Designing a minibinder against serine/arginine repetitive matrix protein 1

A leucine on one target helix marked out this site, lying against three aromatic side chains of the starting binder. It was flanked by two target loops, one bearing a lysine and a pair of phenylalanines, the other rich in proline and glycine. The target was serine/arginine repetitive matrix protein 1, possibly a single domain of it, and the binder was a helical chain of 63 residues.

Target sequence: METAERFRAAVEKRDLAALEDLFAEDIRLYSPVKFTPFEGRRMVMGLFGVLLRTFEDLRYVGYFEGAAETSSDGQEAPSAILPFRAVVNGRQIHGIDLLQFDGAGRVKEFTVMVRPQSAVQALGQAVLDGLVADGLVPGPGTAPA

Starting binder: MSEYERLLRLLEDFVEAYKSAPPEDKEEVVKKYYFKAWVNFAEQYGDLEIWRIFNRVLNKYRR

In silico complex, binder last:
Amino acid sequence: METAERFRAAVEKRDLAALEDLFAEDIRLYSPVKFTPFEGRRMVMGLFGVLLRTFEDLRYVGYFEGAAETSSDGQEAPSAILPFRAVVNGRQIHGIDLLQFDGAGRVKEFTVMVRPQSAVQALGQAVLDGLVADGLVPGPGTAPA
Amino acid sequence: MSEYERLLRLLEDFVEAYKSAPPEDKEEVVKKYYFKAWVNFAEQYGDLEIWRIFNRVLNKYRR
Repeated sequence: METAERFRAAVEKRDLAALEDLFAEDIRLYSPVKFTPFEGRRMVMGLFGVLLRTFEDLRYVGYFEGAAETSSDGQEAPSAILPFRAVVNGRQIHGIDLLQFDGAGRVKEFTVMVRPQSAVQALGQAVLDGLVADGLVPGPGTAPA
Repeated sequence: MSEYERLLRLLEDFVEAYKSAPPEDKEEVVKKYYFKAWVNFAEQYGDLEIWRIFNRVLNKYRR
């Protein structure tokens, strides 16, 4: 609803401060590459910092709204689906963002689905590399020369 | 095959790839296999444990 429109606008403008205002403090993000979520507004905002610099030609191509059970507790929540298109490292991406809202209208859960498999792998690699570079996830040691 | 055995197999594959890669390619091999370990095993073992295990293996062969 209103939060979904504000989310779309913030992403299109690459406005991280506006995104932060839309997220619940305890937001969970379920990525297309691993089952366990990224947890908390600080971590999810760090992830969006990486995502927005990783995606090329990111655009939303549709909108659906309804209700669905959340992944955390199975309770029904107001929900929106925003299909998107993007490119990562030359690979075309078809994606879907599922946003689920709390009683204050903030995004409490965020689930990303992506196709095809090669795009999921490219996105996953780029995201992990970016999280490591930003110090949000520990990285492998670099080999000395 | 157990999850642990799958992790060990991945780490063996990493070592083989790392040792045979030319120097200019070793960083990409590290990134590739770290991502494989993270995406496939962090759910079971946790991000920190995967980091610790992977770095222990890497440090054996970096020297």

All structures and outcomes here were computed, and none was confirmed by experiment. Each design introduced mutations into the baseline, meaning the best binder so far. Residues belong to the binder unless identified as the target's.

1. With E to P at position 43 and L to E at position 48, interaction with the target was predicted to be favoured. In the binder's loop, E43 had rested against target F35 and T36, whereas P43 lay against target K34. On helix 3, E48 grazed target P138, where leucine had made no lasting contact. Proline restricts a loop and glutamate suits exposure to water, so either could have helped. Both were carried forward.

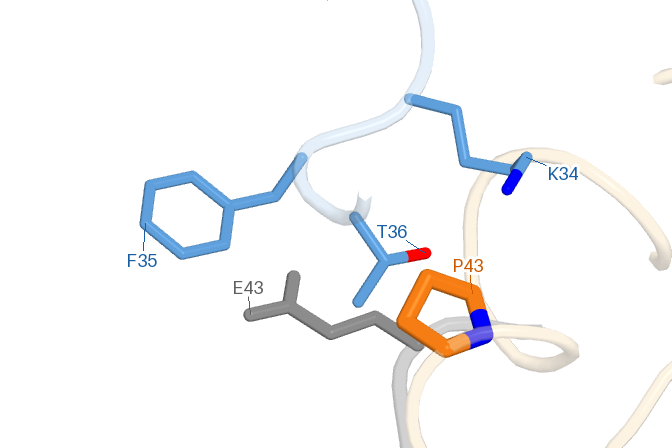
E to P at position 43 beside target K34, F35 and T36, with the old side chain gray, the new one orange and target residues blue. Only one of the repeated predictions is pictured each time, with dashes for its possible hydrogen bonds; a bond that most other predictions lack is treated as absent in the text.

2. The computed verdict on R to K at position 9 and F to L at position 35 was reduced binding. Position 9, on helix 1, stayed clear of the target. On helix 2, L35 covered target G124, Q125 and L128, as phenylalanine had. W38 gained target L131 and V137, while P43 let go of target K34. These mixed changes did not explain the loss, and the baseline stayed.

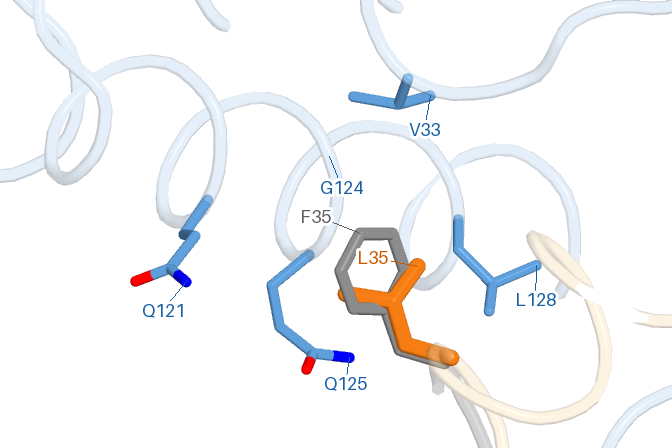
F to L at position 35, with target G124, Q125 and L128.

3. As long as K to R at position 31 and A to D at position 42 were included, the binder was expected to outbind the baseline. R31, on helix 2, kept the backbone hydrogen bond to target Q125 and added a salt bridge to target D129. In the loop, where alanine had been idle, D42 formed a salt bridge with target K34 and hydrogen bonds to the target's F35 and T36 backbone and T36 side chain. D47 also paired with target K34. Both mutations supplied complementary charge, so neither could take sole credit, and both were kept.

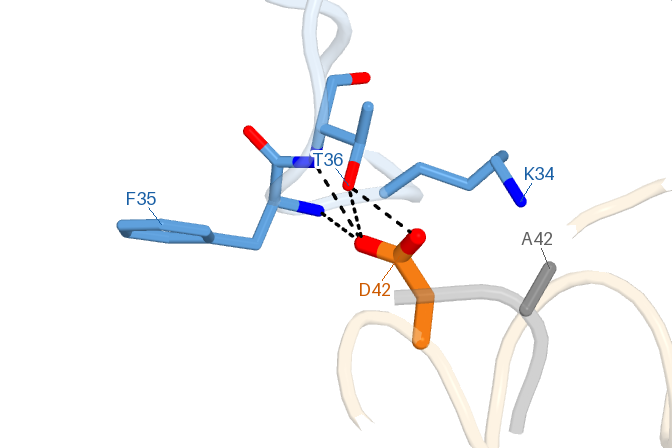
A to D at position 42 near target K34, F35 and T36, with the old binder laid onto the new pose.

4. The binder bearing F to L at position 35 and P to T at position 43 was modelled as engaging the target more tightly than the baseline. Both positions kept their partners: target G124, Q125 and L128 for L35, and target F35 for T43. Y34 settled against target P138, and W38 and D47 against target V137, although the salt bridges to target K34 disappeared. The same leucine had been part of a loss in design 2, suggesting that the accompanying mutation or the altered background mattered. This design became the baseline.

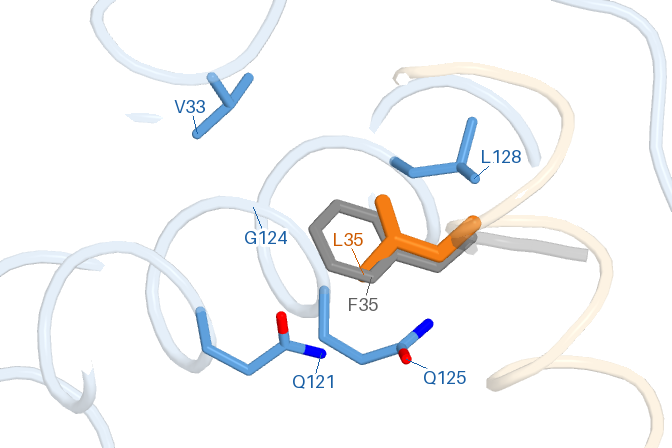
F to L at position 35, among target V33, Q121, G124, Q125 and L128.

5. The status of K to Q at position 32 with V to Y at position 39 was a predicted affinity far below the baseline's. Position 32 only brushed target Q125 either way. V39, on helix 2, had sat against target V33 and K34. Tyrosine reached further, to target G124 and L128, and hydrogen bonded to that glycine's backbone. Meanwhile L35 lost target G124 and R31 its bond to target Q125, so the large ring may have displaced its neighbours.

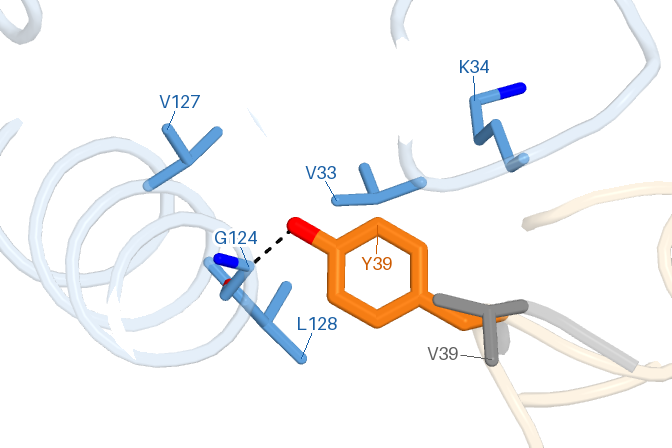
V to Y at position 39, with target V33, K34, G124 and L128.

6. K to D at position 32 and W to R at position 51 were evaluated together, and this binder was predicted to bind more weakly than the baseline. D32 remained at the fringe by target Q125. W51, on helix 3, had spanned target P138, G139 and P140, but arginine reached only the first of these. A flat indole probably suited this proline-rich stretch better than a flexible, charged chain.

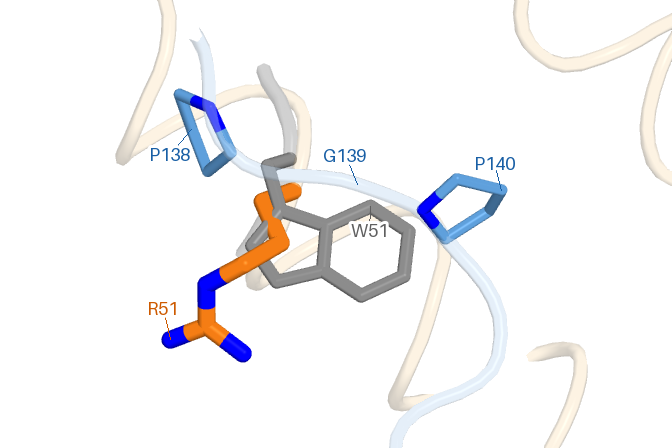
W to R at position 51, beside target P138, G139 and P140.

7. Under L to F at position 35 and T to E at position 43, the modelled interaction was essentially unaffected. Binder F35 met the same target helix residues as leucine, and E43 still leaned on target F35. Only the contact of V39 with target K34 was lost. Both positions apparently allowed some latitude, though opposing effects could have cancelled. The baseline kept L35 and T43.

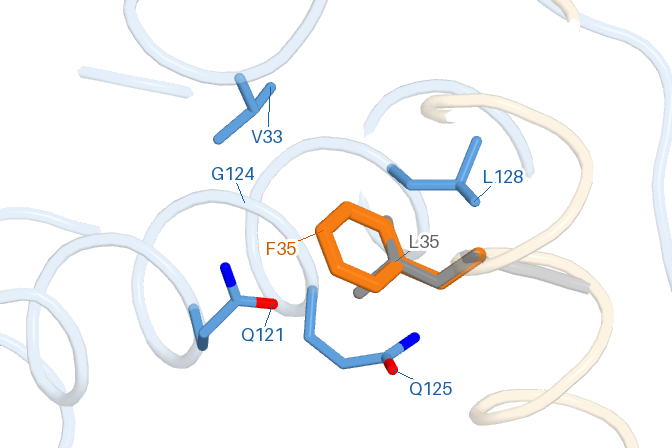
L to F at position 35, facing target G124, Q125 and L128.

8. The verdict on R to E at position 31 and L to S at position 35 was sharply reduced predicted binding. E31 put a negative charge near target D129 in place of the salt bridge. Small, polar S35 retained target Q125 but gave up target G124 and L128. Charge repulsion and poorer hydrophobic cover were both plausible causes.

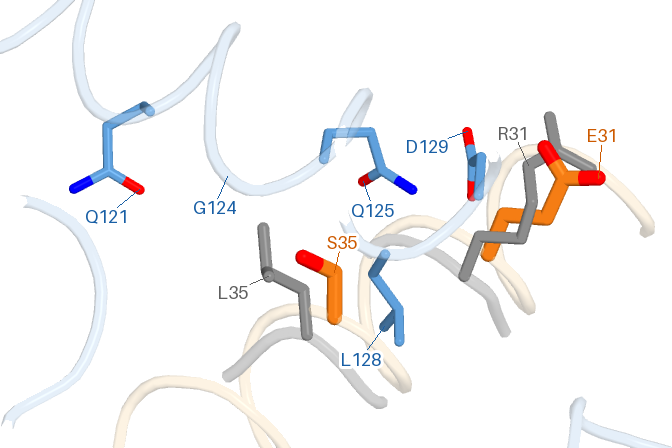
L to S at position 35 and R to E at position 31, with target G124, Q125, L128 and D129.

9. With V to F at position 30 and D to H at position 47 included, the binder was expected to fall far short of the baseline. F30, on helix 2, touched target P140 as valine had. D47, on helix 3, had nestled against target V137 and P138, which histidine merely skimmed. Y34 also lost its packing along target P138 to P140, suggesting that one or both larger side chains disturbed the seating of this loop.

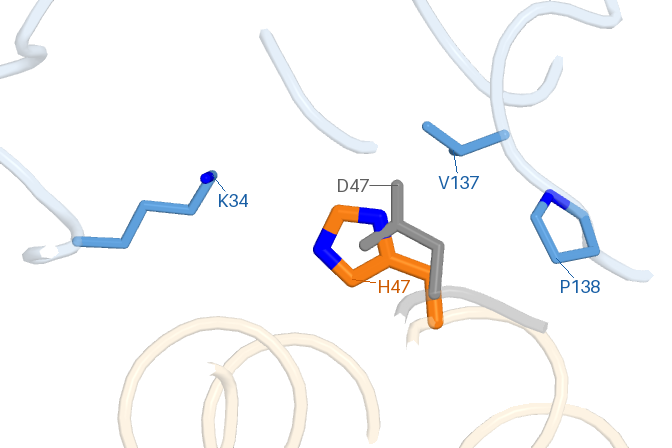
D to H at position 47, near target K34, V137 and P138.

10. The binder bearing R to N at position 31 and D to E at position 47 was computed to engage the target much less tightly than the baseline. N31 preserved the backbone bond to target Q125 but not the salt bridge to target D129. E47 left target P138 and scarcely reached target V137. The missing ion pair probably mattered, and at position 47 the same charge on a longer chain did not preserve the fit.

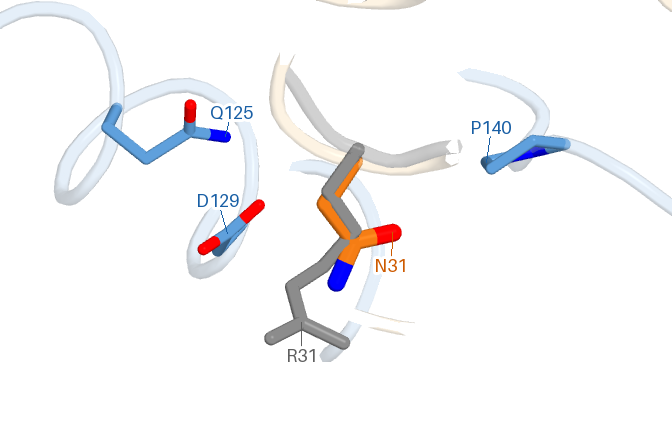
R to N at position 31, with target Q125, D129 and P140.

11. For Y to R at position 34 and L to Q at position 35, predicted affinity was greatly diminished versus the baseline. Y34, on helix 2, had bridged target L128 and the target's P138 to P140 stretch, hydrogen bonding to the backbone of target P138. L35 had also covered target L128. The mutant could not be placed reliably, so its contacts were unknown, but two strongly polar replacements may have undone the hydrophobic centre.

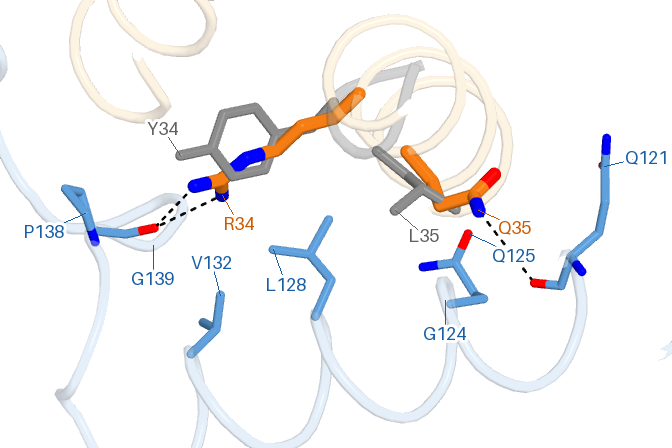
Y to R at position 34 and L to Q at position 35, with target G124, Q125, L128, P138 and G139.

12. When V to E at position 39 and D to V at position 47 were evaluated, the binder was predicted to bind far more weakly than the baseline. E39 kept target V33 but lost target K34, while V47 retained target V137 and P138. W38 slipped off target L131, and D42 regained its salt bridge to target K34. Placing a carboxylate against the target's nonpolar V33 was a likely cost.

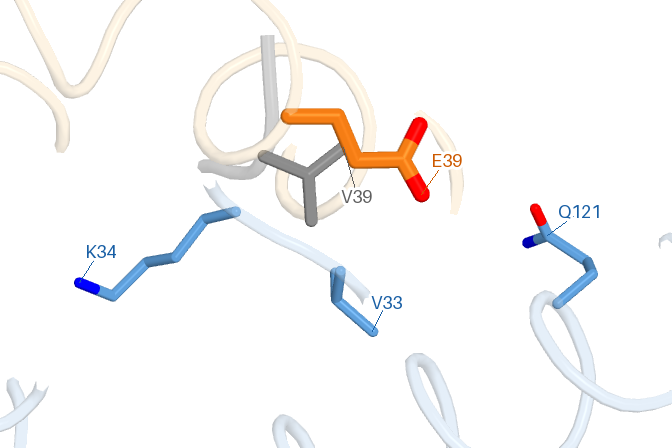
V to E at position 39, beside target V33, K34 and Q121.

13. Under V to M at position 30 and D to V at position 47, interaction with the target was predicted to be disfavoured. M30 stayed on target P140, but V47 this time held only target V137. Y34 lost target G139 and P140, and W38 lost target V137. As in design 9, changing these two positions seemed to loosen neighbouring contacts with the proline-rich loop.

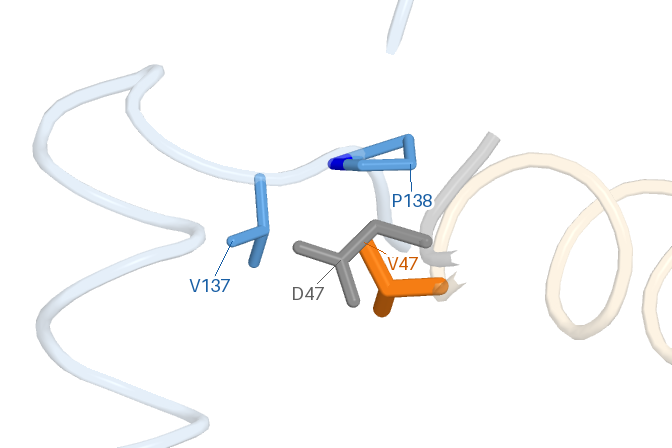
D to V at position 47, with target V137 and P138.

14. The computed verdict on L to Y at position 35 and D to Y at position 42 was greatly reduced binding. Y35 kept leucine's partners on the target helix. Y42 lay against target K34, F35 and T36 but made none of aspartate's hydrogen bonds. Their loss may have contributed, as may the bulk of either tyrosine.

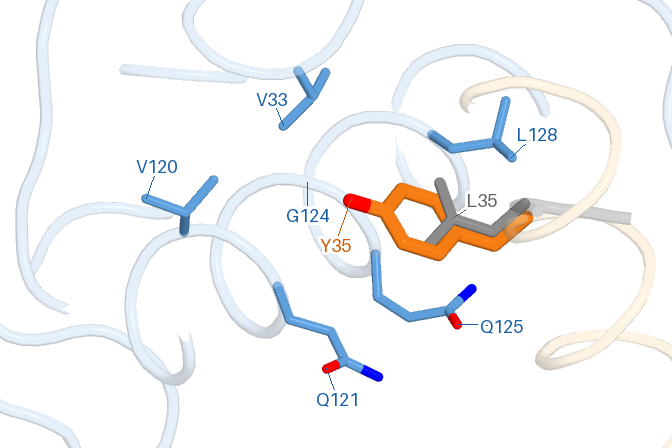
L to Y at position 35, among target Q121, G124, Q125 and L128.

15. As long as it carried K to E at position 32 and T to Y at position 43, the binder was expected to underperform the baseline by a wide margin. E32 still just grazed target Q125, and Y43 met target F35 as threonine had. V39 lost target K34, but that had also happened without penalty in design 7. The contacts left this result unexplained.

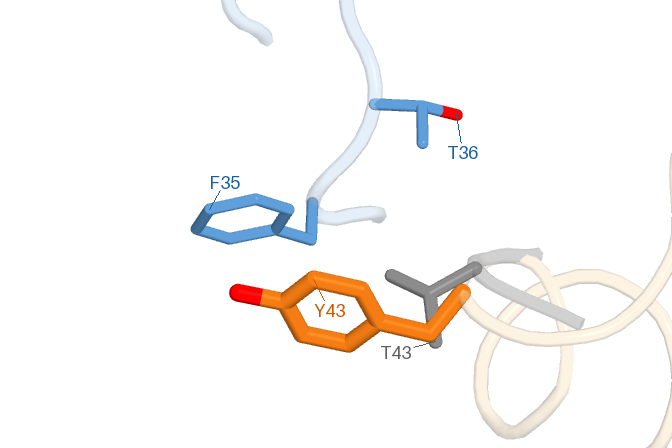
T to Y at position 43, beside target F35 and T36.

16. The binder bearing D to G at position 42 and T to E at position 43 was modelled as holding the target less tightly than the baseline. Glycine gave up all of aspartate's contacts with target K34, F35 and T36, and E43 shifted from target F35 to T36. Because E43 had been tolerated in design 7, the missing aspartate, perhaps with a more flexible loop, was the likelier cause.

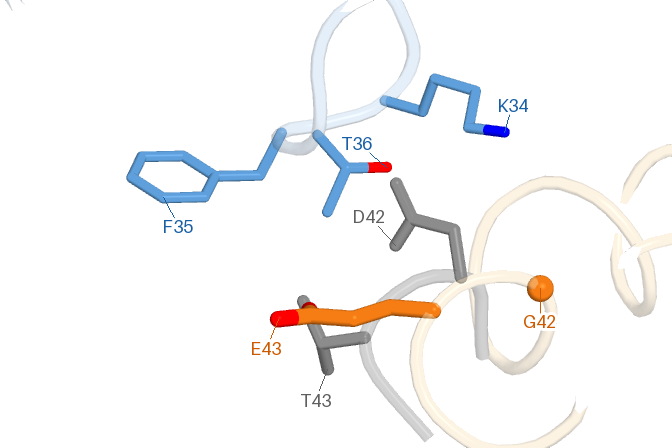
D to G at position 42 and T to E at position 43, with target K34, F35 and T36.

17. The status of Y to N at position 34 with V to I at position 39 was a steep fall in predicted affinity. No dependable binding arrangement emerged. Asparagine was probably too small to span target L128 and the proline-rich loop as tyrosine had, although a larger residue beside target V33 and K34 could also have hurt.

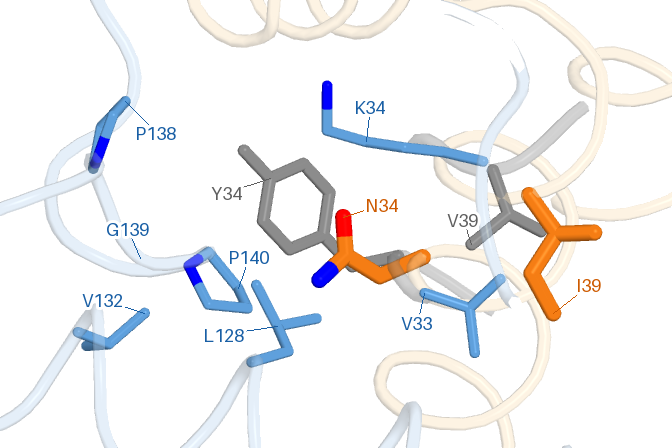
Y to N at position 34 and V to I at position 39, with target V33, K34, L128 and P138 to P140.

18. R to A at position 31 and D to N at position 47 were evaluated, and this binder was computed to bind more weakly than the baseline. A31 kept the backbone bond to target Q125 but could not pair with target D129. N47 preserved the packing against target V137 and P138. That pointed to the lost salt bridge, without excluding a role for the charge at position 47.

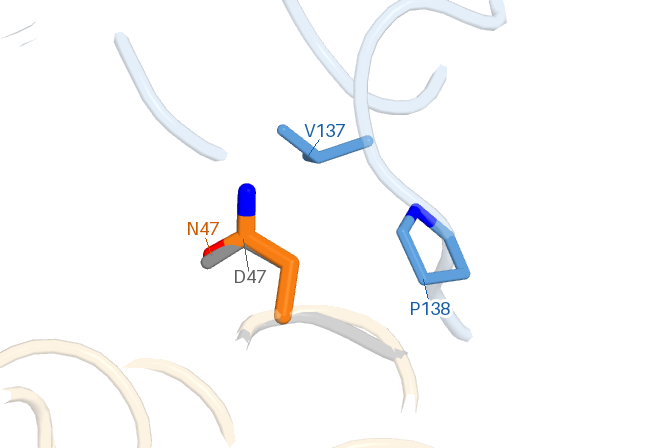
D to N at position 47, beside target V137 and P138.

The best binder overall was design 4, predicted to bind far better than the starting one, with a confidently modelled interface. It carried K to R at position 31, F to L at position 35, A to D at position 42, E to T at position 43 and L to E at position 48.

Final binder: MSEYERLLRLLEDFVEAYKSAPPEDKEEVVRKYYLKAWVNFDTQYGDEEIWRIFNRVLNKYRR

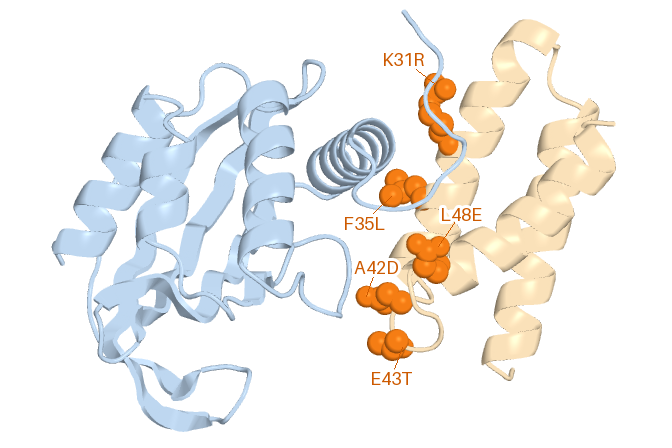
The whole final complex, with the target pale blue, the binder pale orange and side chains that differ from the start as orange spheres.

Because mutations came in pairs, the preferences of individual positions remained inferences. The predictions favoured a hydrophobic centre around target L128, built from aromatic Y34 and W38 and a leucine or phenylalanine at position 35, with compact V39 alongside. W38 was never varied, so its case rested on contacts alone. Along the target's V137 to P140 loop, they favoured small V30, short D47 and the broad ring of W51.

At the polar edges, the predictions favoured arginine at position 31 opposite target D129, and aspartate at position 42 to hydrogen bond with target F35 and T36. Threonine or glutamate appeared acceptable at position 43. They argued against an acidic or neutral residue at position 31, replacing the ring at 34 or 51, serine or glutamine at 35, added bulk or charge at 39, and tyrosine at 35, 42 or 43. Every design that replaced V30, K32 or D47 was also predicted to bind less well, even though K32 hardly met the target.